Shaping a minibinder against cytochrome c-554

This site on cytochrome c-554 from Reinekea poses a problem of mixed chemistry. Its helices present small and hydrophobic side chains among polar ones, with lysines and arginines around them. A binder has to cover the nonpolar surface while finding partners for the polar groups it takes out of water.

The target sequence is: MKRKQTLFLCLGAALITTALAGDFDREIKARQSFMQVLAYNNGLLANMVRGKVPYDAELAQTAALNLKLAAQMNMSSVWVVGSDMSVAGNDTKTKPELWSTWPKAGSYLTDLGNASALLDGVAGMGLEQMKAAFSDVGKACSACHKDFRAK

The starting binder, 69 residues long, is: MTPEEWEEKLKEFEEEHEEEPTDEFLFMDLSEYVFRLEVKAKDGDEELKKLYKRMDELADKNQEKIRKK

A model of the two together, with the target as the first chain:
Amino acid sequence: MKRKQTLFLCLGAALITTALAGDFDREIKARQSFMQVLAYNNGLLANMVRGKVPYDAELAQTAALNLKLAAQMNMSSVWVVGSDMSVAGNDTKTKPELWSTWPKAGSYLTDLGNASALLDGVAGMGLEQMKAAFSDVGKACSACHKDFRAK
Amino acid sequence: MTPEEWEEKLKEFEEEHEEEPTDEFLFMDLSEYVFRLEVKAKDGDEELKKLYKRMDELADKNQEKIRKK
């Protein structure tokens, strides 16, 4: 017990001199969970686009609607200044540049909203129509990750 | 992107897959890049077609690990 208490005290002293890495654990987890919902629905469509499963108009329409609805959610509360990797360490891959260049990140969210709305309108019409609209959803996702997510 | 740039990107994805194979973000990015590479490989270069097959197989492996954990 004394070794663990001494180890905790040493770690506590180091944490007192640094930013509080755990302050935004809930917000980080919430935005990561939100992104997993997006990724799951995108994956259902991707499997049809890639020819791994047959096109299913009802499933495609459901997944596309979910992407559109998710893109419309106001998630501003989970993007807290200071919740990036420079403070939270290994708990997130969000770059600190996200905060200082927020209008750029906001434009990618707008691009996602526009692309997902178009996809929602056509996903149930057929594989060819869905494939044509699917590309812009992926581009919006990748562009944001390229600029603001560490490897 | 050149074939060398595509191969470098594929290696980055392979590394991410080994580190965090169950992260849905990786599958999302892989799927977008697979689609882009398919379009470029369709018109020609056998090297790009081989890279497409490799990246598509990685996406399959990644999705399978996500399901199984």

All structures and binding effects here are computed, and experiments would be needed to confirm them.

The binder's second helix lies across the site, with Met28 against the target's Leu38, Ala39, Asn42 and Cys141. Acidic residues in the first helix and following loop pair with the target's Lys93, Arg149 and Lys151, while those in the third helix meet its Arg50 and Lys52. Each round makes substitutions in the parent sequence, the best binder so far.

Round 1 changes Glu32 to Leu in the second helix, where the glutamate rests on the target's Gly138 and hydrogen bonds to its Ser142. The variant is predicted to bind about as well as the parent sequence, which stays. Leucine keeps the Gly138 contact but cannot make the hydrogen bond, a loss perhaps offset by its easier burial.

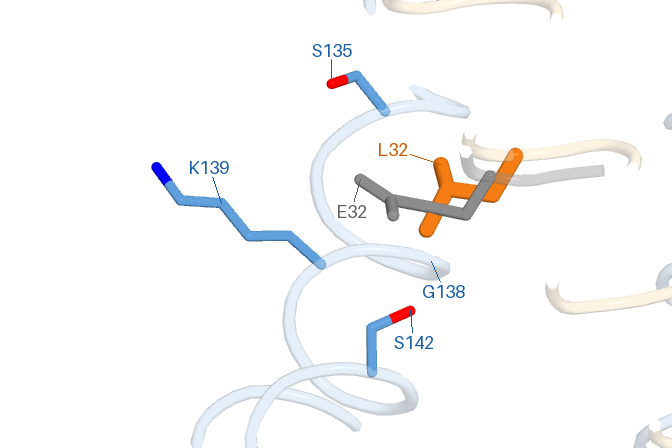
Glu32 to Leu, with the old side chain gray, the new one orange, and target residues including Gly138 and Ser142 blue. Here and below, any dashes link polar atoms that lie close in one sampled model; a bond that most other predictions lack is treated as absent in the text.

Round 2 changes Ser31 to Leu in the second helix and Ala59 to Tyr in the third. The originals graze the target's Ala46 and Arg50, respectively. The binder is now expected to bind less readily, and both substitutions are dropped. No reliable pose emerges, so crowding by either larger side chain is only a guess.

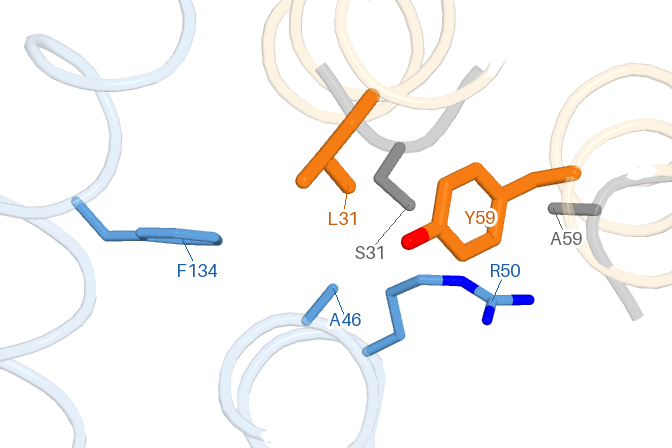
Ser31 to Leu and Ala59 to Tyr, with the target's Ala46, Arg50 and Phe134.

Round 3 changes Glu24 to Ile and Phe25 to Gly at the start of the second helix. The glutamate brushes the target's Gln36, Ala39 and Tyr40, and the ring lies against its Met35, His145 and Arg149. Modelled binding moves upward, and this becomes the parent sequence. Ile24 settles on the target's Gln36 and Ala39, while Gly25 makes little contact. The binder's Phe27 also reaches Ala39, and its Asp29 gains a salt bridge to Arg149. Removing the ring may let the helix seat better, though this round cannot divide the credit.

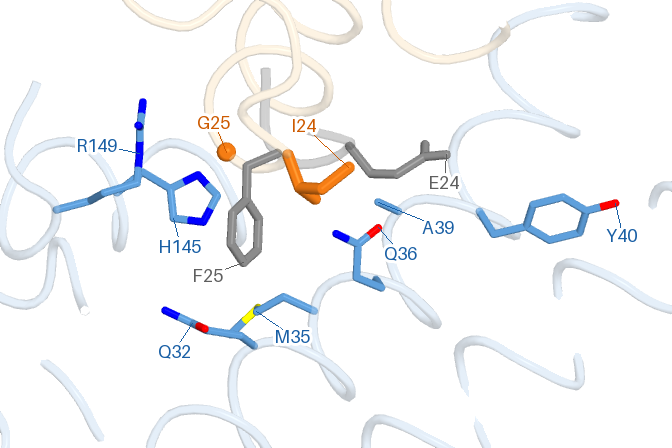
Glu24 to Ile and Phe25 to Gly, with target residues including Gln36, Ala39, His145 and Arg149.

Round 4 changes Gly25 to Thr and Asp56 to Glu. The glycine skims the target's His145 and Arg149; the aspartate, in the third helix, forms salt bridges with its Arg50 and Lys52 and a backbone hydrogen bond with Arg50. Once these are made, the predicted interaction is severely undermined, and neither is kept. There is no dependable pose to inspect, but a branched residue at 25 or an overlong acid at 56 could be responsible.

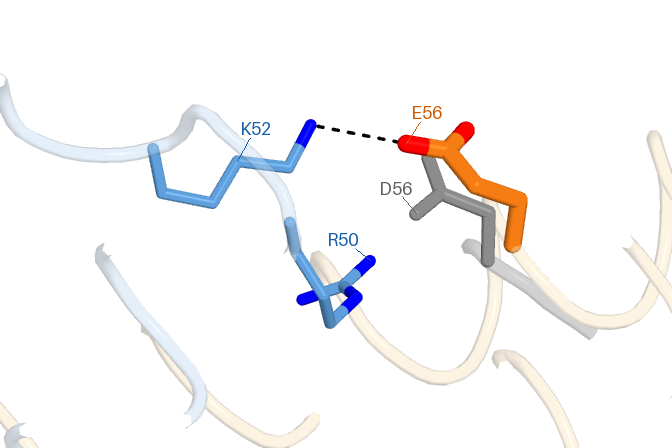
Asp56 to Glu, with the target's Arg50 and Lys52.

Round 5 changes Glu19 to Leu in the first helix and Phe35 to Leu in the second. The glutamate has no stable target contact, while the ring touches the target's Val49, Lys131 and Ser135. Swapping in the leucines leaves a far weaker predicted binder, so the parent sequence stands. Leu19 finds no partner, and Leu35 meets the target's Val49 and Phe134. The binder's Glu38 gains a salt bridge to Lys131, but its Phe27 leaves the target's Ala39. These modest shifts do not explain so large a drop.

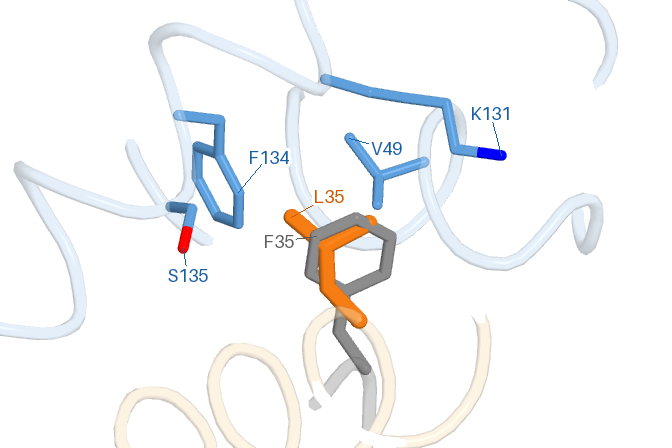
Phe35 to Leu, with the target's Val49, Lys131, Phe134 and Ser135.

Round 6 changes Glu16 to Asp in the first helix and Asp23 to Glu in the loop. Both originals pair with the target's Arg149, and Asp23 also with its Lys93. This variant is computed to be a much weaker binder and is discarded. It cannot be placed with confidence, but since charge is conserved, side-chain length probably matters at one or both positions.

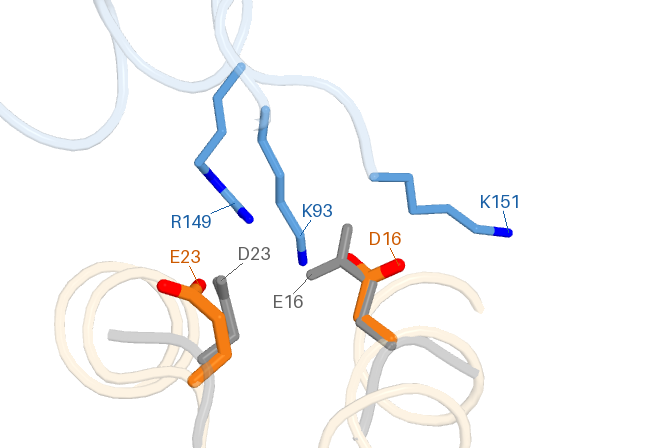
Glu16 to Asp and Asp23 to Glu, laid onto the earlier design's pose, with the target's Lys93, Arg149 and Lys151.

Round 7 changes Glu19, still without a steady partner, to Lys. The binder is now predicted to bind more readily, and Lys19 is carried forward. It hydrogen bonds to the backbone of the target's Lys151, which may help tether the first helix.

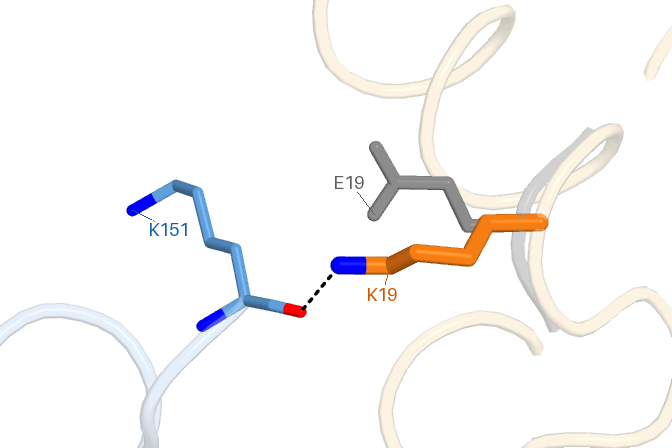
Glu19 to Lys, with the target's Lys151.

Round 8 changes Asp29 to Gln and Ser31 to Lys. The aspartate sits against the target's Ser142 and His145, hydrogen bonding to that histidine and pairing with Arg149; the serine lightly touches the target's Asn42 and Ala46. Modelled binding moves sharply downward, and the pair is rejected. No trustworthy pose remains. Losing a well-connected carboxylate and adding positive charge near a basic surface are both plausible causes.

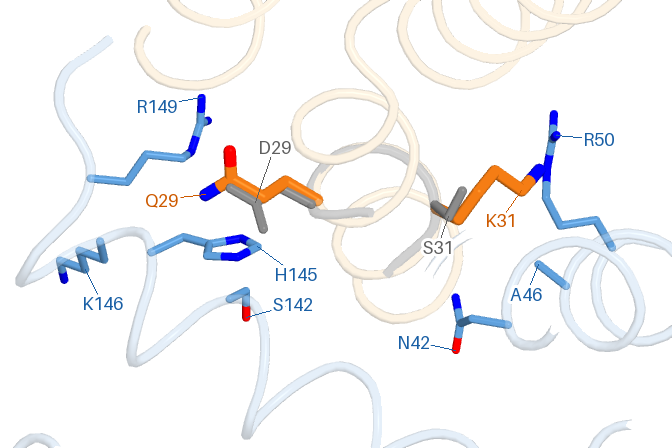
Asp29 to Gln and Ser31 to Lys, laid onto the earlier design's pose, with target residues including Ala46, His145 and Arg149.

Round 9 changes Gly25 to Phe, restoring the ring where glycine only grazes the target's His145 and Arg149. With this substitution the predicted interaction is undermined, so glycine stays. The ring contacts the target's Met35, Ala39, His145 and Arg149, and the binder's Asp29 gains a hydrogen bond to target Ser142. However, the binder's Glu16, Ile24 and Phe27 lose their respective contacts with the target's Arg149, Gln36 and Ala39. Bulk here seems to buy local contact at the neighbors' expense.

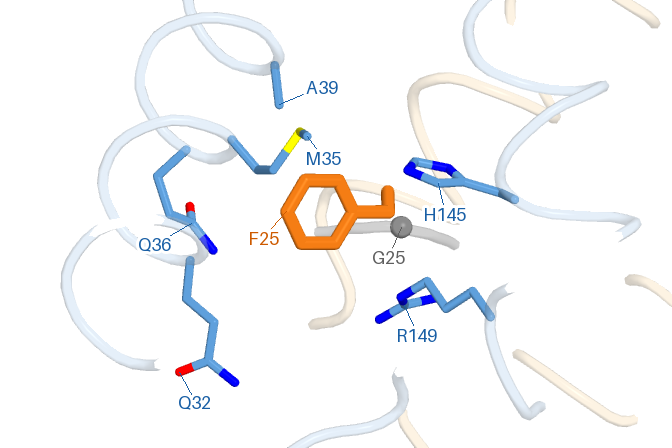
Gly25 to Phe, with target residues including Met35, Ala39, His145 and Arg149.

Round 10 changes Glu20 to Tyr in the loop, where the glutamate forms a salt bridge with the target's Lys93. Swapping in tyrosine is expected to leave a weaker binder, and Glu20 is retained. The ring leans on the same lysine, apparently a poor exchange for the charge pair.

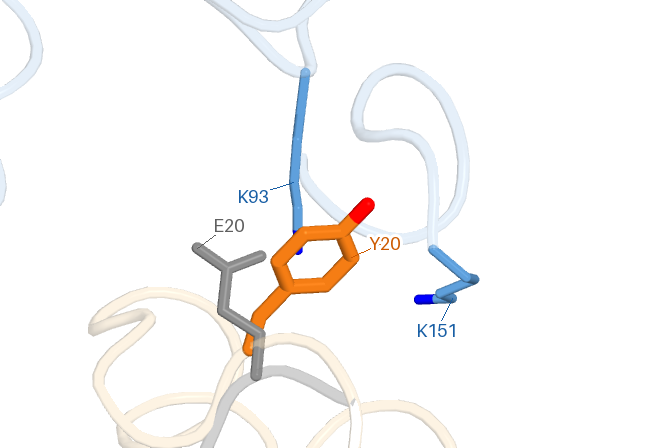
Glu20 to Tyr, with the target's Lys93 and Lys151.

Round 11 changes Ser31 to Asn and Glu32 to Asp. The serine brushes the target's Asn42 and Ala46; the glutamate lies on its Gly138 and Lys139 and hydrogen bonds to Ser142. The variant is a stronger predicted binder and becomes the parent sequence. Asn31 rests on Ala46, and Asp32 keeps the Ser142 bond while adding one to the Lys139 backbone. The binder's Met28 gains contact with the target's Leu38 and His145, and binder Arg36 with Lys139. A shorter acid may let the helix sit closer, although either substitution could carry the gain.

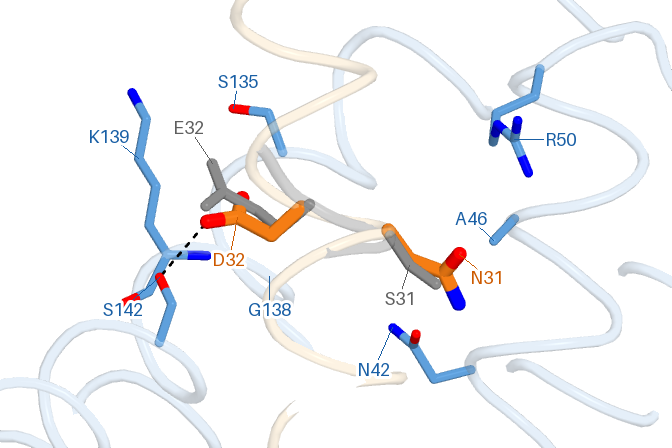
Ser31 to Asn and Glu32 to Asp, with target residues including Ala46, Gly138, Lys139 and Ser142.

Round 12 changes Gln63 to Asn in the third helix, where the glutamine hydrogen bonds to the target's Asn47. The binder is computed to bind much as before, and the parent sequence is unchanged. The shorter amide scarcely reaches the target's Asn47 and Arg50, suggesting that the bond contributes little.

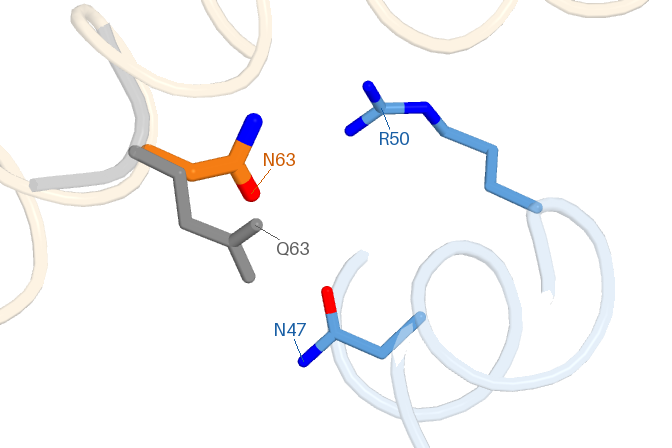
Gln63 to Asn, with the target's Asn47 and Arg50.

Round 13 changes Phe35 to Asp, replacing a ring that now covers the target's Val49, Lys131, Phe134 and Ser135. Modelled binding moves neither up nor down appreciably, and the substitution is not adopted. The binder's Asp35 and Glu38 both pair with Lys131, and its Arg36 hydrogen bonds to the target's Ser142. These polar gains may balance the lost packing.

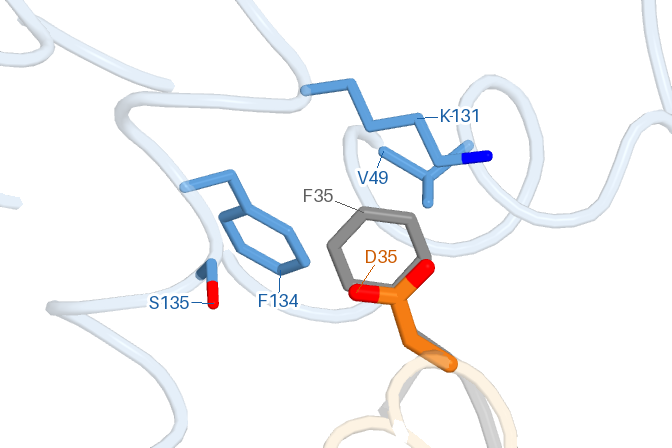
Phe35 to Asp, with the target's Val49, Lys131, Phe134 and Ser135.

Round 14 changes Ala59, in glancing contact with the target's Arg50, to Trp. Once this is made, the predicted interaction is roughly preserved, and alanine stays. The indole lies on the target's Arg50 and Lys52, and the binder's Glu38 and Tyr52 also engage that arginine. Losses may cancel this: binder Asp56 gives up its backbone hydrogen bond, and Met28 leaves the target's Leu38 and His145.

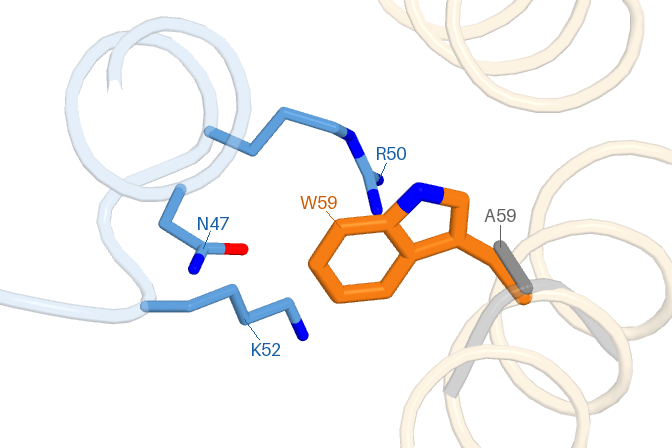
Ala59 to Trp, with the target's Asn47, Arg50 and Lys52.

Round 15 changes Phe27 to His in the second helix and Asp60 to Glu in the third. The ring covers the target's Ala39 and Gly43, and the aspartate pairs with its Arg50 and Lys52. Swapping in both leaves a weaker predicted binder, and neither is kept. Glu60 retains the salt bridges, but His27 has no steady contact. The binder's Met28 slips off target Asn42, and its Asp56 loses the backbone hydrogen bond, so either helix could be the source of the decline.

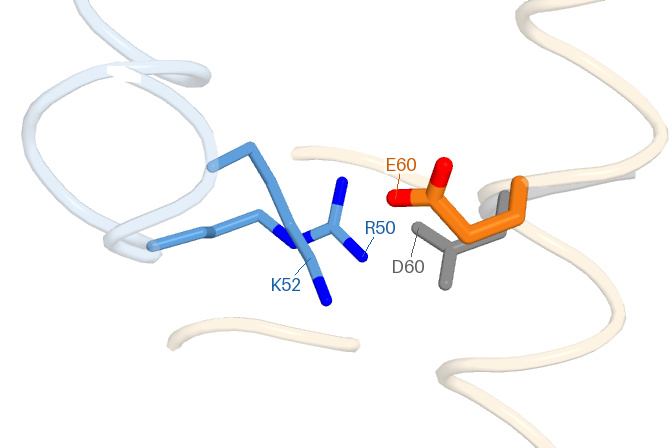
Asp60 to Glu, with the target's Arg50 and Lys52.

Round 16 changes Phe27 to His alone, over the target's Ala39 and Gly43. This variant is essentially no different in computed binding, so the parent sequence stands. His27 again lacks a partner, and the binder's Met28 and Gln63 lose the target's Asn42 and Asn47, respectively. Those contacts appear dispensable, which points to Glu60, alone or with the histidine, as the trouble in round 15.

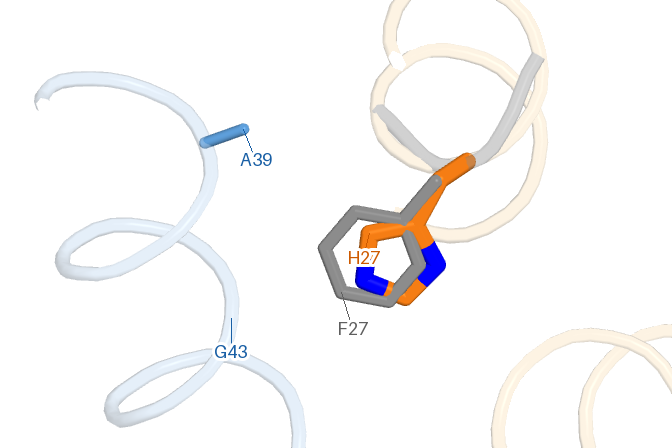
Phe27 to His, with the target's Ala39 and Gly43.

Round 17 changes Phe35 to Leu and Gln63 to Asn. The ring contacts the target's Val49, Lys131, Phe134 and Ser135, and the glutamine bonds to its Asn47. The binder is now predicted to bind more readily, and both are kept. Leu35 nestles against the target's Val49, Arg50 and Phe134, while Asn63 makes only faint contact. The binder's Arg36 bonds to target Ser142, and its Glu38 pairs with Lys131. Asn63 alone was neutral, so leucine may help by making room for that salt bridge. Yet the bridge also formed in round 5, beside other changes, so any benefit seems to depend on the surrounding sequence.

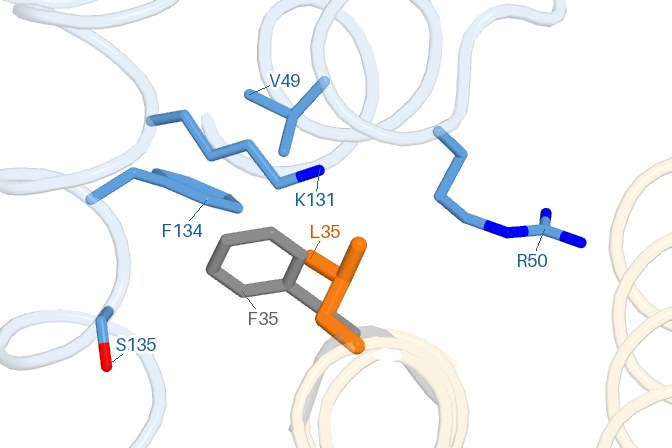
Phe35 to Leu, with target residues including Val49, Arg50, Lys131 and Phe134.

That variant is the best overall and is predicted to bind far better than the start. It carries Glu19 to Lys, Glu24 to Ile, Phe25 to Gly, Ser31 to Asn, Glu32 to Asp, Phe35 to Leu and Gln63 to Asn.

Its sequence is: MTPEEWEEKLKEFEEEHEKEPTDIGLFMDLNDYVLRLEVKAKDGDEELKKLYKRMDELADKNNEKIRKK

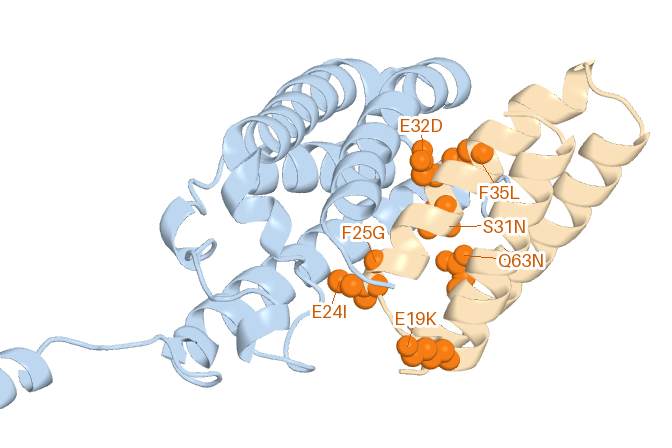
The whole final complex, with the target pale blue, the binder pale orange, and side chains that differ from the start as orange spheres.

For this target, the predictions favor a closely seated second helix, with Ile24 and Met28 around the target's Ala39, glycine at 25, and asparagine at 31 against the target's Ala46. They favor short acids at 29 and 32 to engage the target's Ser142, His145 and Arg149. Leucine suits position 35 in the final context, though phenylalanine and aspartate are tolerated. On the flanks, the favored binder keeps Glu16, Glu20, Asp23, Asp56 and Asp60 facing the target's basic residues, and has lysine at 19, although that residue's hydrogen bond is not seen in the final complex. Positions 27 and 63 appear more forgiving. The predictions argue against a ring at 20 or 25 and, less certainly because the substitutions came in pairs, against neutralizing Asp29, putting leucine or lysine at 31, or changing the length of the flanking acids.